The target is a phosphopantetheine-binding protein from Actinomycetes, or possibly one domain of it. The binder is an antibody Fv, with chains VH and VL, each numbered sequentially.

Target sequence: MDGLPLTSSGKLDRNALPAPEQSTTATGRGPRDHTEEVLCRLFAELLGVDEVGIDVDFFEHGGHSLLATRLIGRIRKELKVDVKVTMVFRSPTVAQLAAQIEKLSTSSRPQLRPMNV

Starting design: VH: DVQLQESGPSLVKPSQTLSLTCSVTGDSISLGQWSWIRKFPGNRLEYMGYVIVGDNTFYNPSLKSRISITRDTSKNQYYLDLNSVTTEDTATYYCANRNTGYWGQGTLVTVSA VL: DIVLTQSPATLSVTPGNSVSLSCRASQSIDMLLHWYQQKSHESPRLLIKFADELASGIPSRFSGSGSGTDFTLSINSVETEDFGMYFCQQLFGEPSTFGGGTKLEIK

The site includes the target's helical residues F59, E60, H61, S65, V85, T86, F89 and R90, and loop residues G62, G63, H64 and K84. Initially VH lies along the stretch from E60 to G63, while VL covers V85, T86, F89 and R90.

All structures and outcomes here are computer predictions of binding, and none is a measurement. Each trial makes two edits to the parent, the best design so far, so neither edit is tested alone.

## Trial 1

What do VH F58D and VL F50S, in CDR-H2 and CDR-L2, do to the starting design?

Result: The variant is predicted to bind far worse, and the model cannot place it reliably. In the parent, VL F50 rests against target T86, F89 and R90, a surface that serine is probably too small to cover. VH F58 has no consistent target contact, though a charge there could matter indirectly.

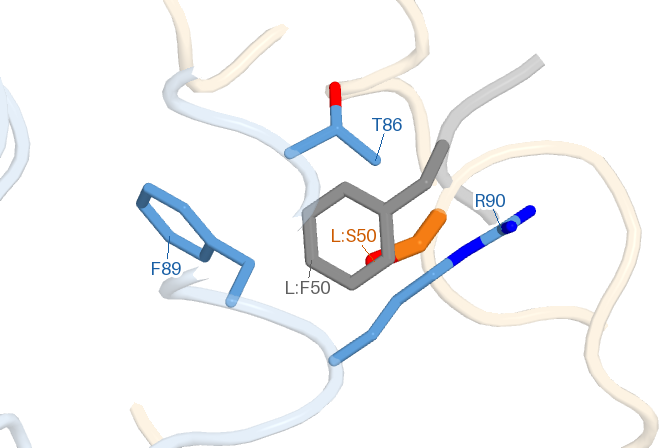
VL F50S beside target T86, F89 and R90, with the old side chain gray, the new one orange and target residues blue. Throughout, dashed lines are the polar contacts of just the one model drawn; only those that persist from model to model count as bonds in the text.

## Trial 2

How do VH I52Q in CDR-H2 and VL D52S in CDR-L2 fare?

Result: The pair is expected to hurt badly, leaving the binding geometry uncertain. VH I52 sits against target G62, where the lack of a side chain lets a nonpolar group approach the backbone. VL D52 forms a salt bridge with target R90, which neutral serine cannot do. Either change could be responsible.

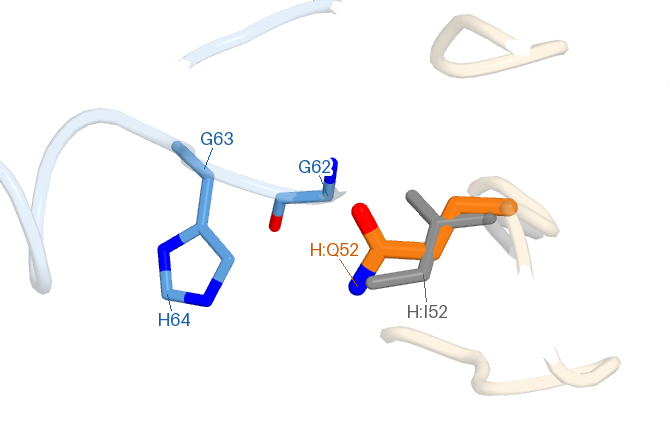
VH I52Q overlaid on the parent's pose, near target G62, G63 and H64.

## Trial 3

What follows from VH S30T in CDR-H1 with VH I52E in CDR-H2?

Result: The calculation strongly disfavors them and finds no dependable pose. VH S30 makes no lasting target contact, and threonine is a modest change. The likelier culprit is glutamate, which puts a charge where isoleucine meets target G62.

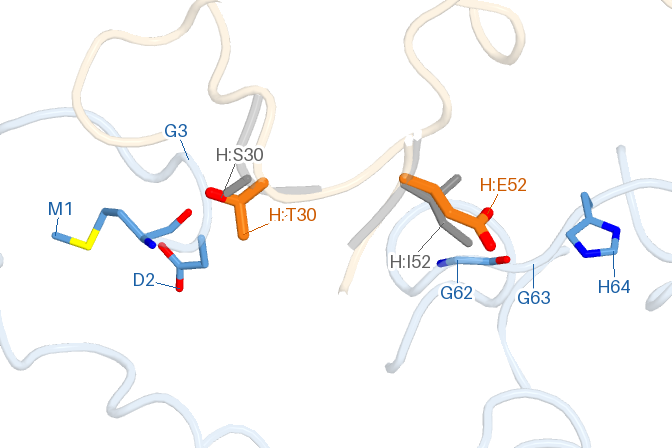
VH I52E and S30T overlaid on the parent's pose, with target M1 to G3 and G62 to H64.

## Trial 4

What about VH R98H in CDR-H3 and VL D52E?

Result: This is a much poorer predicted binder, with no reliable placement. Glutamate keeps the charge of VL D52 but is longer, which may spoil the geometry of the salt bridge to target R90. VH R98 does not consistently touch the target, yet it could help shape its own loop.

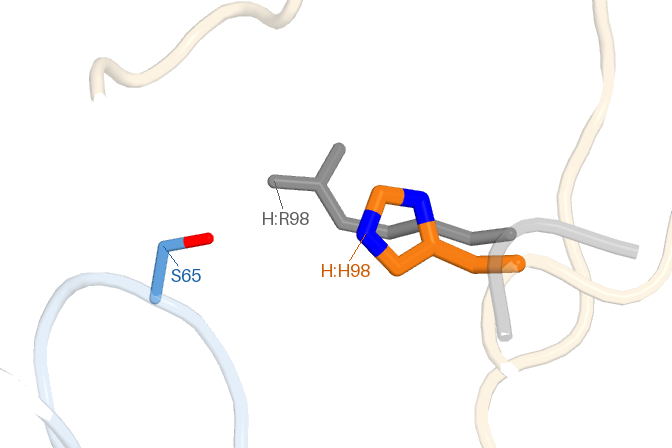
VH R98H, drawn with target S65.

## Trial 5

What happens with VL D52Y and, in CDR-L3, VL F92S?

Result: The combination is predicted to be very damaging, and the model settles on no convincing complex. Tyrosine removes the negative charge facing target R90, while serine removes the ring that lies against target V85. Both losses are plausible causes.

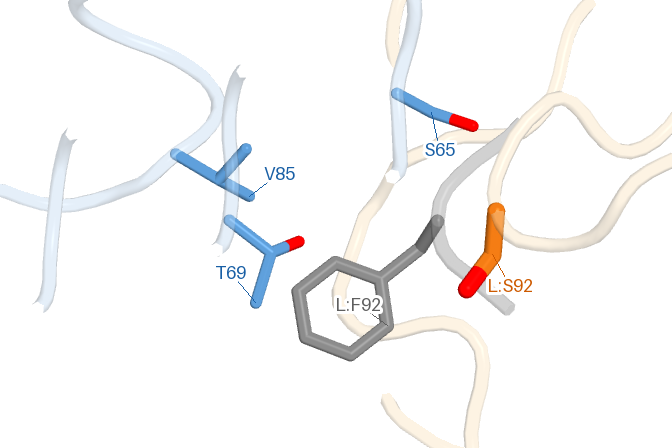
VL F92S near target S65, T69 and V85.

## Trial 6

How does the parent respond to VH S30R and VL F92D?

Result: Predicted binding is far worse, again without a trustworthy pose. Aspartate replaces the nonpolar contact between VL F92 and target V85 with a charge that would be costly to bury. The bulky arginine, at a VH position with no regular contact, may also contribute. The starting design remains the parent.

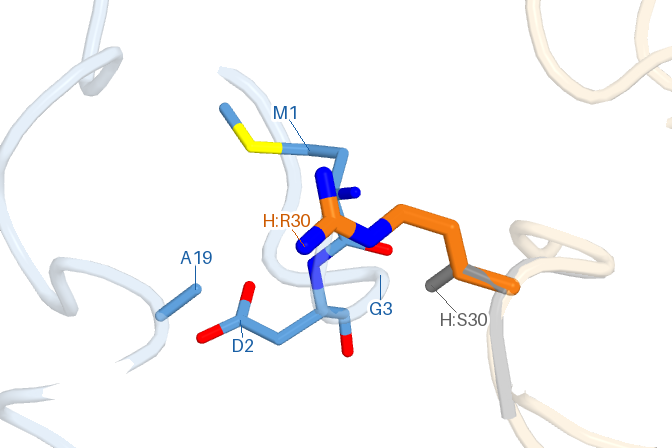
VH S30R overlaid on the parent's pose, with target M1, D2, G3 and A19.

## Trial 7

What comes of VL D30E and VL M31Q, neighbors in CDR-L1?

Result: The pair is predicted to be advantageous, and both edits are carried forward. Aspartate at VL 30 touches target V85 and hydrogen-bonds to T86. The longer glutamate keeps these contacts, reaches K84 and adds hydrogen bonds to the backbone of V85 and T86.

VL Q31 retains methionine's backbone hydrogen bond to target T86, and trades close packing there for a hydrogen bond to R90. Longer reach and added polar contacts probably suit this edge of the site. The pose also shifts, bringing VH V53 against target Q22.

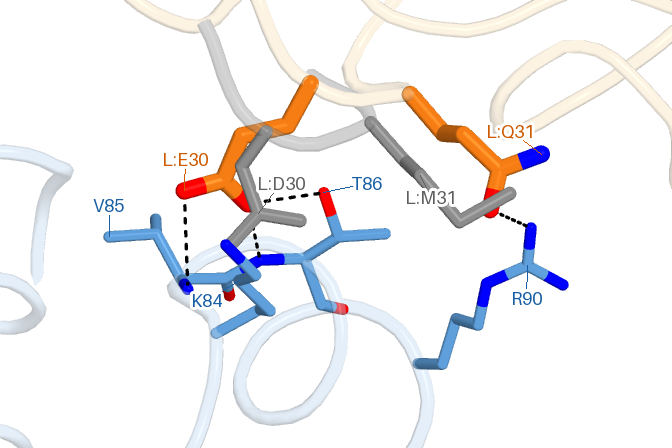
VL D30E and M31Q beside target K84, V85, T86 and R90.

## Trial 8

What is the effect of VH N99F in CDR-H3 with the reversion VL E30D?

Result: The variant is a far poorer predicted binder. VH F99 gives up asparagine's hydrogen bond to the backbone of target F59 and instead leans on F59 and F89. VL D30 keeps only the V85 contact.

As the pose moves, VL Q31 loses its bonds to target T86 and R90, and VH V53 leaves Q22. The new aromatic packing, and a new backbone hydrogen bond from VL L91 to target S65, apparently cannot make up for the lost polar network.

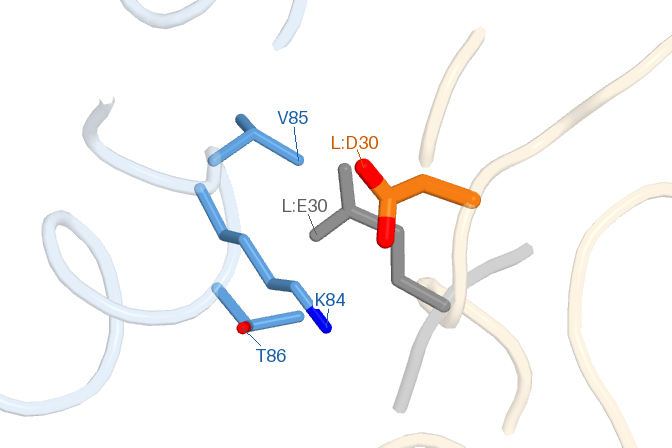
VL E30D beside target K84, V85 and T86.

## Trial 9

Where do VH V53T in CDR-H2 and VH N99Y lead?

Result: They are heavily disfavored by the calculation, which yields no credible pose. Threonine adds polarity where VH V53 meets target Q22 and H61. Tyrosine replaces the asparagine that bonds to the target F59 backbone and, like phenylalanine, may be too bulky and rigid here.

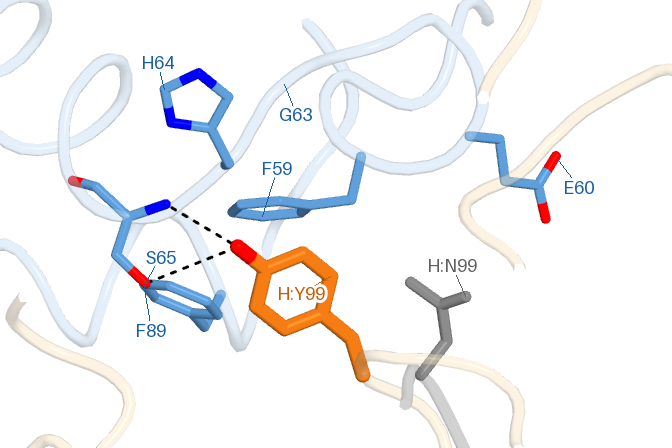
VH N99Y with target F59, E60, G63, H64, S65 and F89.

## Trial 10

What do VL F50L and VL F92W do together?

Result: This design is predicted to bind better and becomes the parent. VL L50 preserves phenylalanine's contacts with target F89 and R90, including the backbone hydrogen bond to R90, so a ring seems unnecessary. In the outgoing parent, VL F92 makes a backbone hydrogen bond to target S65, whereas W92 rests against V85.

The pose adjusts: VL Q31 gains packing with target T86, while VL L32 leaves V85 and VH V53 leaves Q22. These exchanges do not clearly explain the gain.

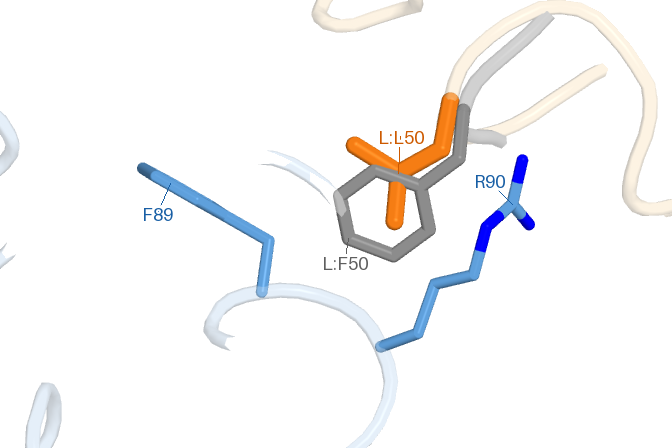
VL F50L beside target F89 and R90.

## Trial 11

How do VH Q33E in CDR-H1 and VH V53L perform?

Result: They are expected to hurt severely, and the binder's position becomes uncertain. VH Q33 hydrogen-bonds to the backbone of target G63. If its amide is the donor, glutamate cannot substitute. Leucine may also fit less well than valine against target H61.

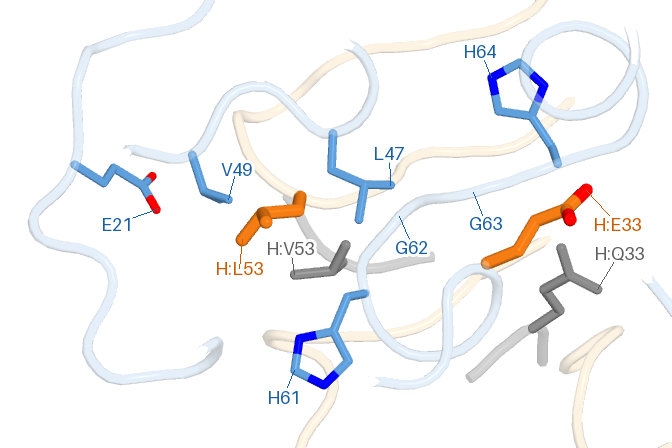
VH Q33E and V53L with target E21, L47, V49 and H61 to H64.

## Trial 12

What changes with VH N99K and VL W92L?

Result: The calculation favors the pair, and both edits are kept. In the parent, VH N99 only grazes target F59 and E60. Lysine lies against E60, where a positive charge should be welcome, though no salt bridge appears.

VL L92 keeps tryptophan's contact with target V85 and regains the backbone hydrogen bond to S65. The pose shifts and VL L32 returns to V85, suggesting that the smaller leucine allows a closer fit.

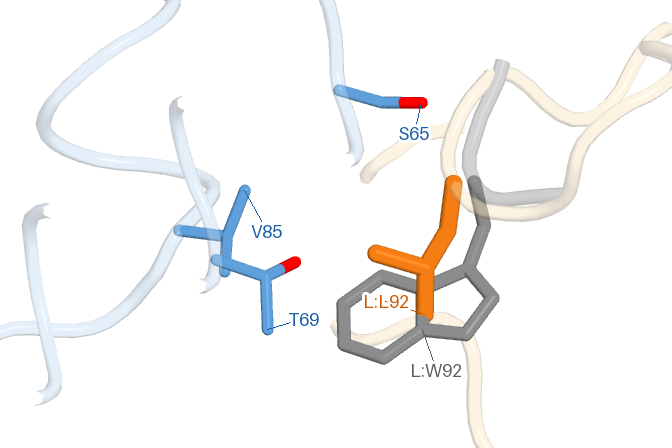
VL W92L near target S65, T69 and V85.

## Trial 13

What about VH L31I in CDR-H1 with VL L50S?

Result: The variant is predicted to bind worse. VH I31 touches target E60 and H61, as leucine does. VL S50 still contacts target R90 and keeps its backbone hydrogen bond, but loses F89. That lost nonpolar contact is the likelier cause, and new packing between VL E53 and target R90 does not appear to compensate.

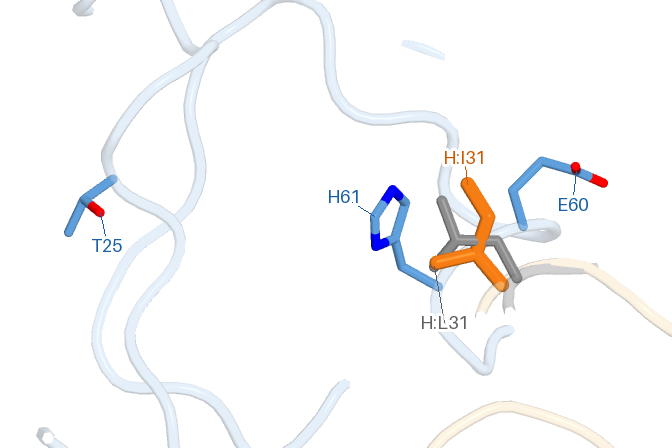
VH L31I with target T25, E60 and H61.

## Trial 14

How do VH L31K and VH Q33Y fare?

Result: The pair is predicted to be damaging. VH K31 retains the contacts with target E60 and H61. VH Y33 keeps the hydrogen bond to the G63 backbone, adds one to the H64 backbone, and lies against target F59, G63 and H64. VH K99 even gains a salt bridge to target E60. The contacts do not explain the decline, a reminder that a busier interface need not be favored.

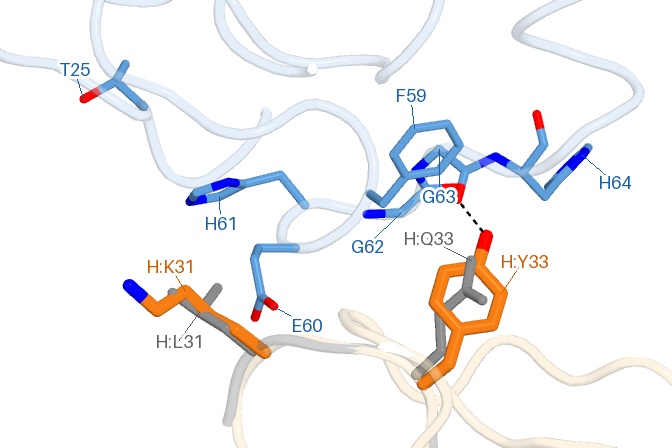
VH Q33Y and L31K with target T25 and F59 to H64.

## Trial 15

What follows from VH Y50I in CDR-H2 and VL L50Q?

Result: This is a much poorer predicted binder. VH Y50 only brushes target H64, and isoleucine makes no consistent contact. VL Q50 keeps leucine's contacts with target F89 and R90 and adds T86. A polar amide may suit F89 poorly, or the tyrosine may support nearby loops, but the contacts alone do not account for so large a drop.

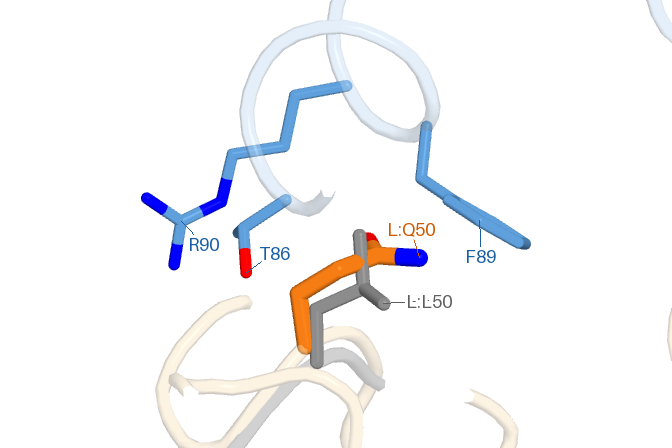
VL L50Q beside target T86, F89 and R90.

## The final design

The best design comes from trial 12 and carries VH N99K with VL D30E, M31Q, F50L and F92L. It is predicted to bind far better than the start, with a confidently modelled interface.

Final design: VH: DVQLQESGPSLVKPSQTLSLTCSVTGDSISLGQWSWIRKFPGNRLEYMGYVIVGDNTFYNPSLKSRISITRDTSKNQYYLDLNSVTTEDTATYYCANRKTGYWGQGTLVTVSA VL: DIVLTQSPATLSVTPGNSVSLSCRASQSIEQLLHWYQQKSHESPRLLIKLADELASGIPSRFSGSGSGTDFTLSINSVETEDFGMYFCQQLLGEPSTFGGGTKLEIK

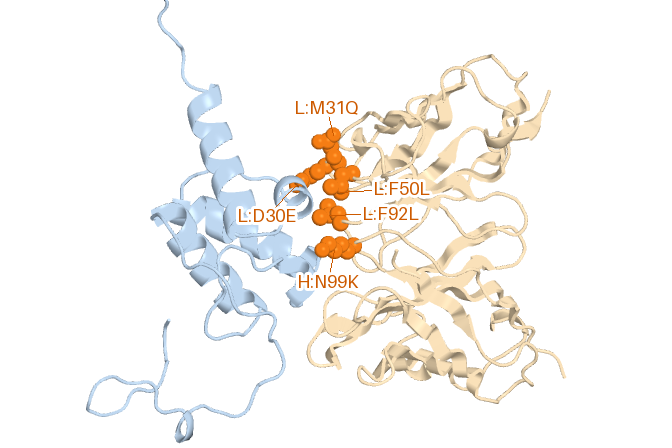
The final complex, with the target pale blue, the binder pale orange and side chains that differ from the start as orange spheres.

## What this target wants

Because edits come in pairs, these preferences are inferences. Around target V85 and F89, the predictions favor nonpolar side chains, with leucine at VL 32, 50 and 92. Along target K84 to T86 and R90, they favor long polar residues at VL 30 and 31, here glutamate and glutamine. They also favor keeping the VL D52 salt bridge to R90, since every variant that replaces it fares far worse.

Along target E60 to G63, the predictions favor nonpolar VH L31, I52 and V53, hydrogen bonds to the target backbone from VH G32 and Q33, and lysine at VH 99 beside E60.

The choices to avoid, on these predictions, are polar or charged residues at VL 50, VL 92 and VH 52, aromatic rings at VH 99, and changes to VH Q33, even one that adds contacts.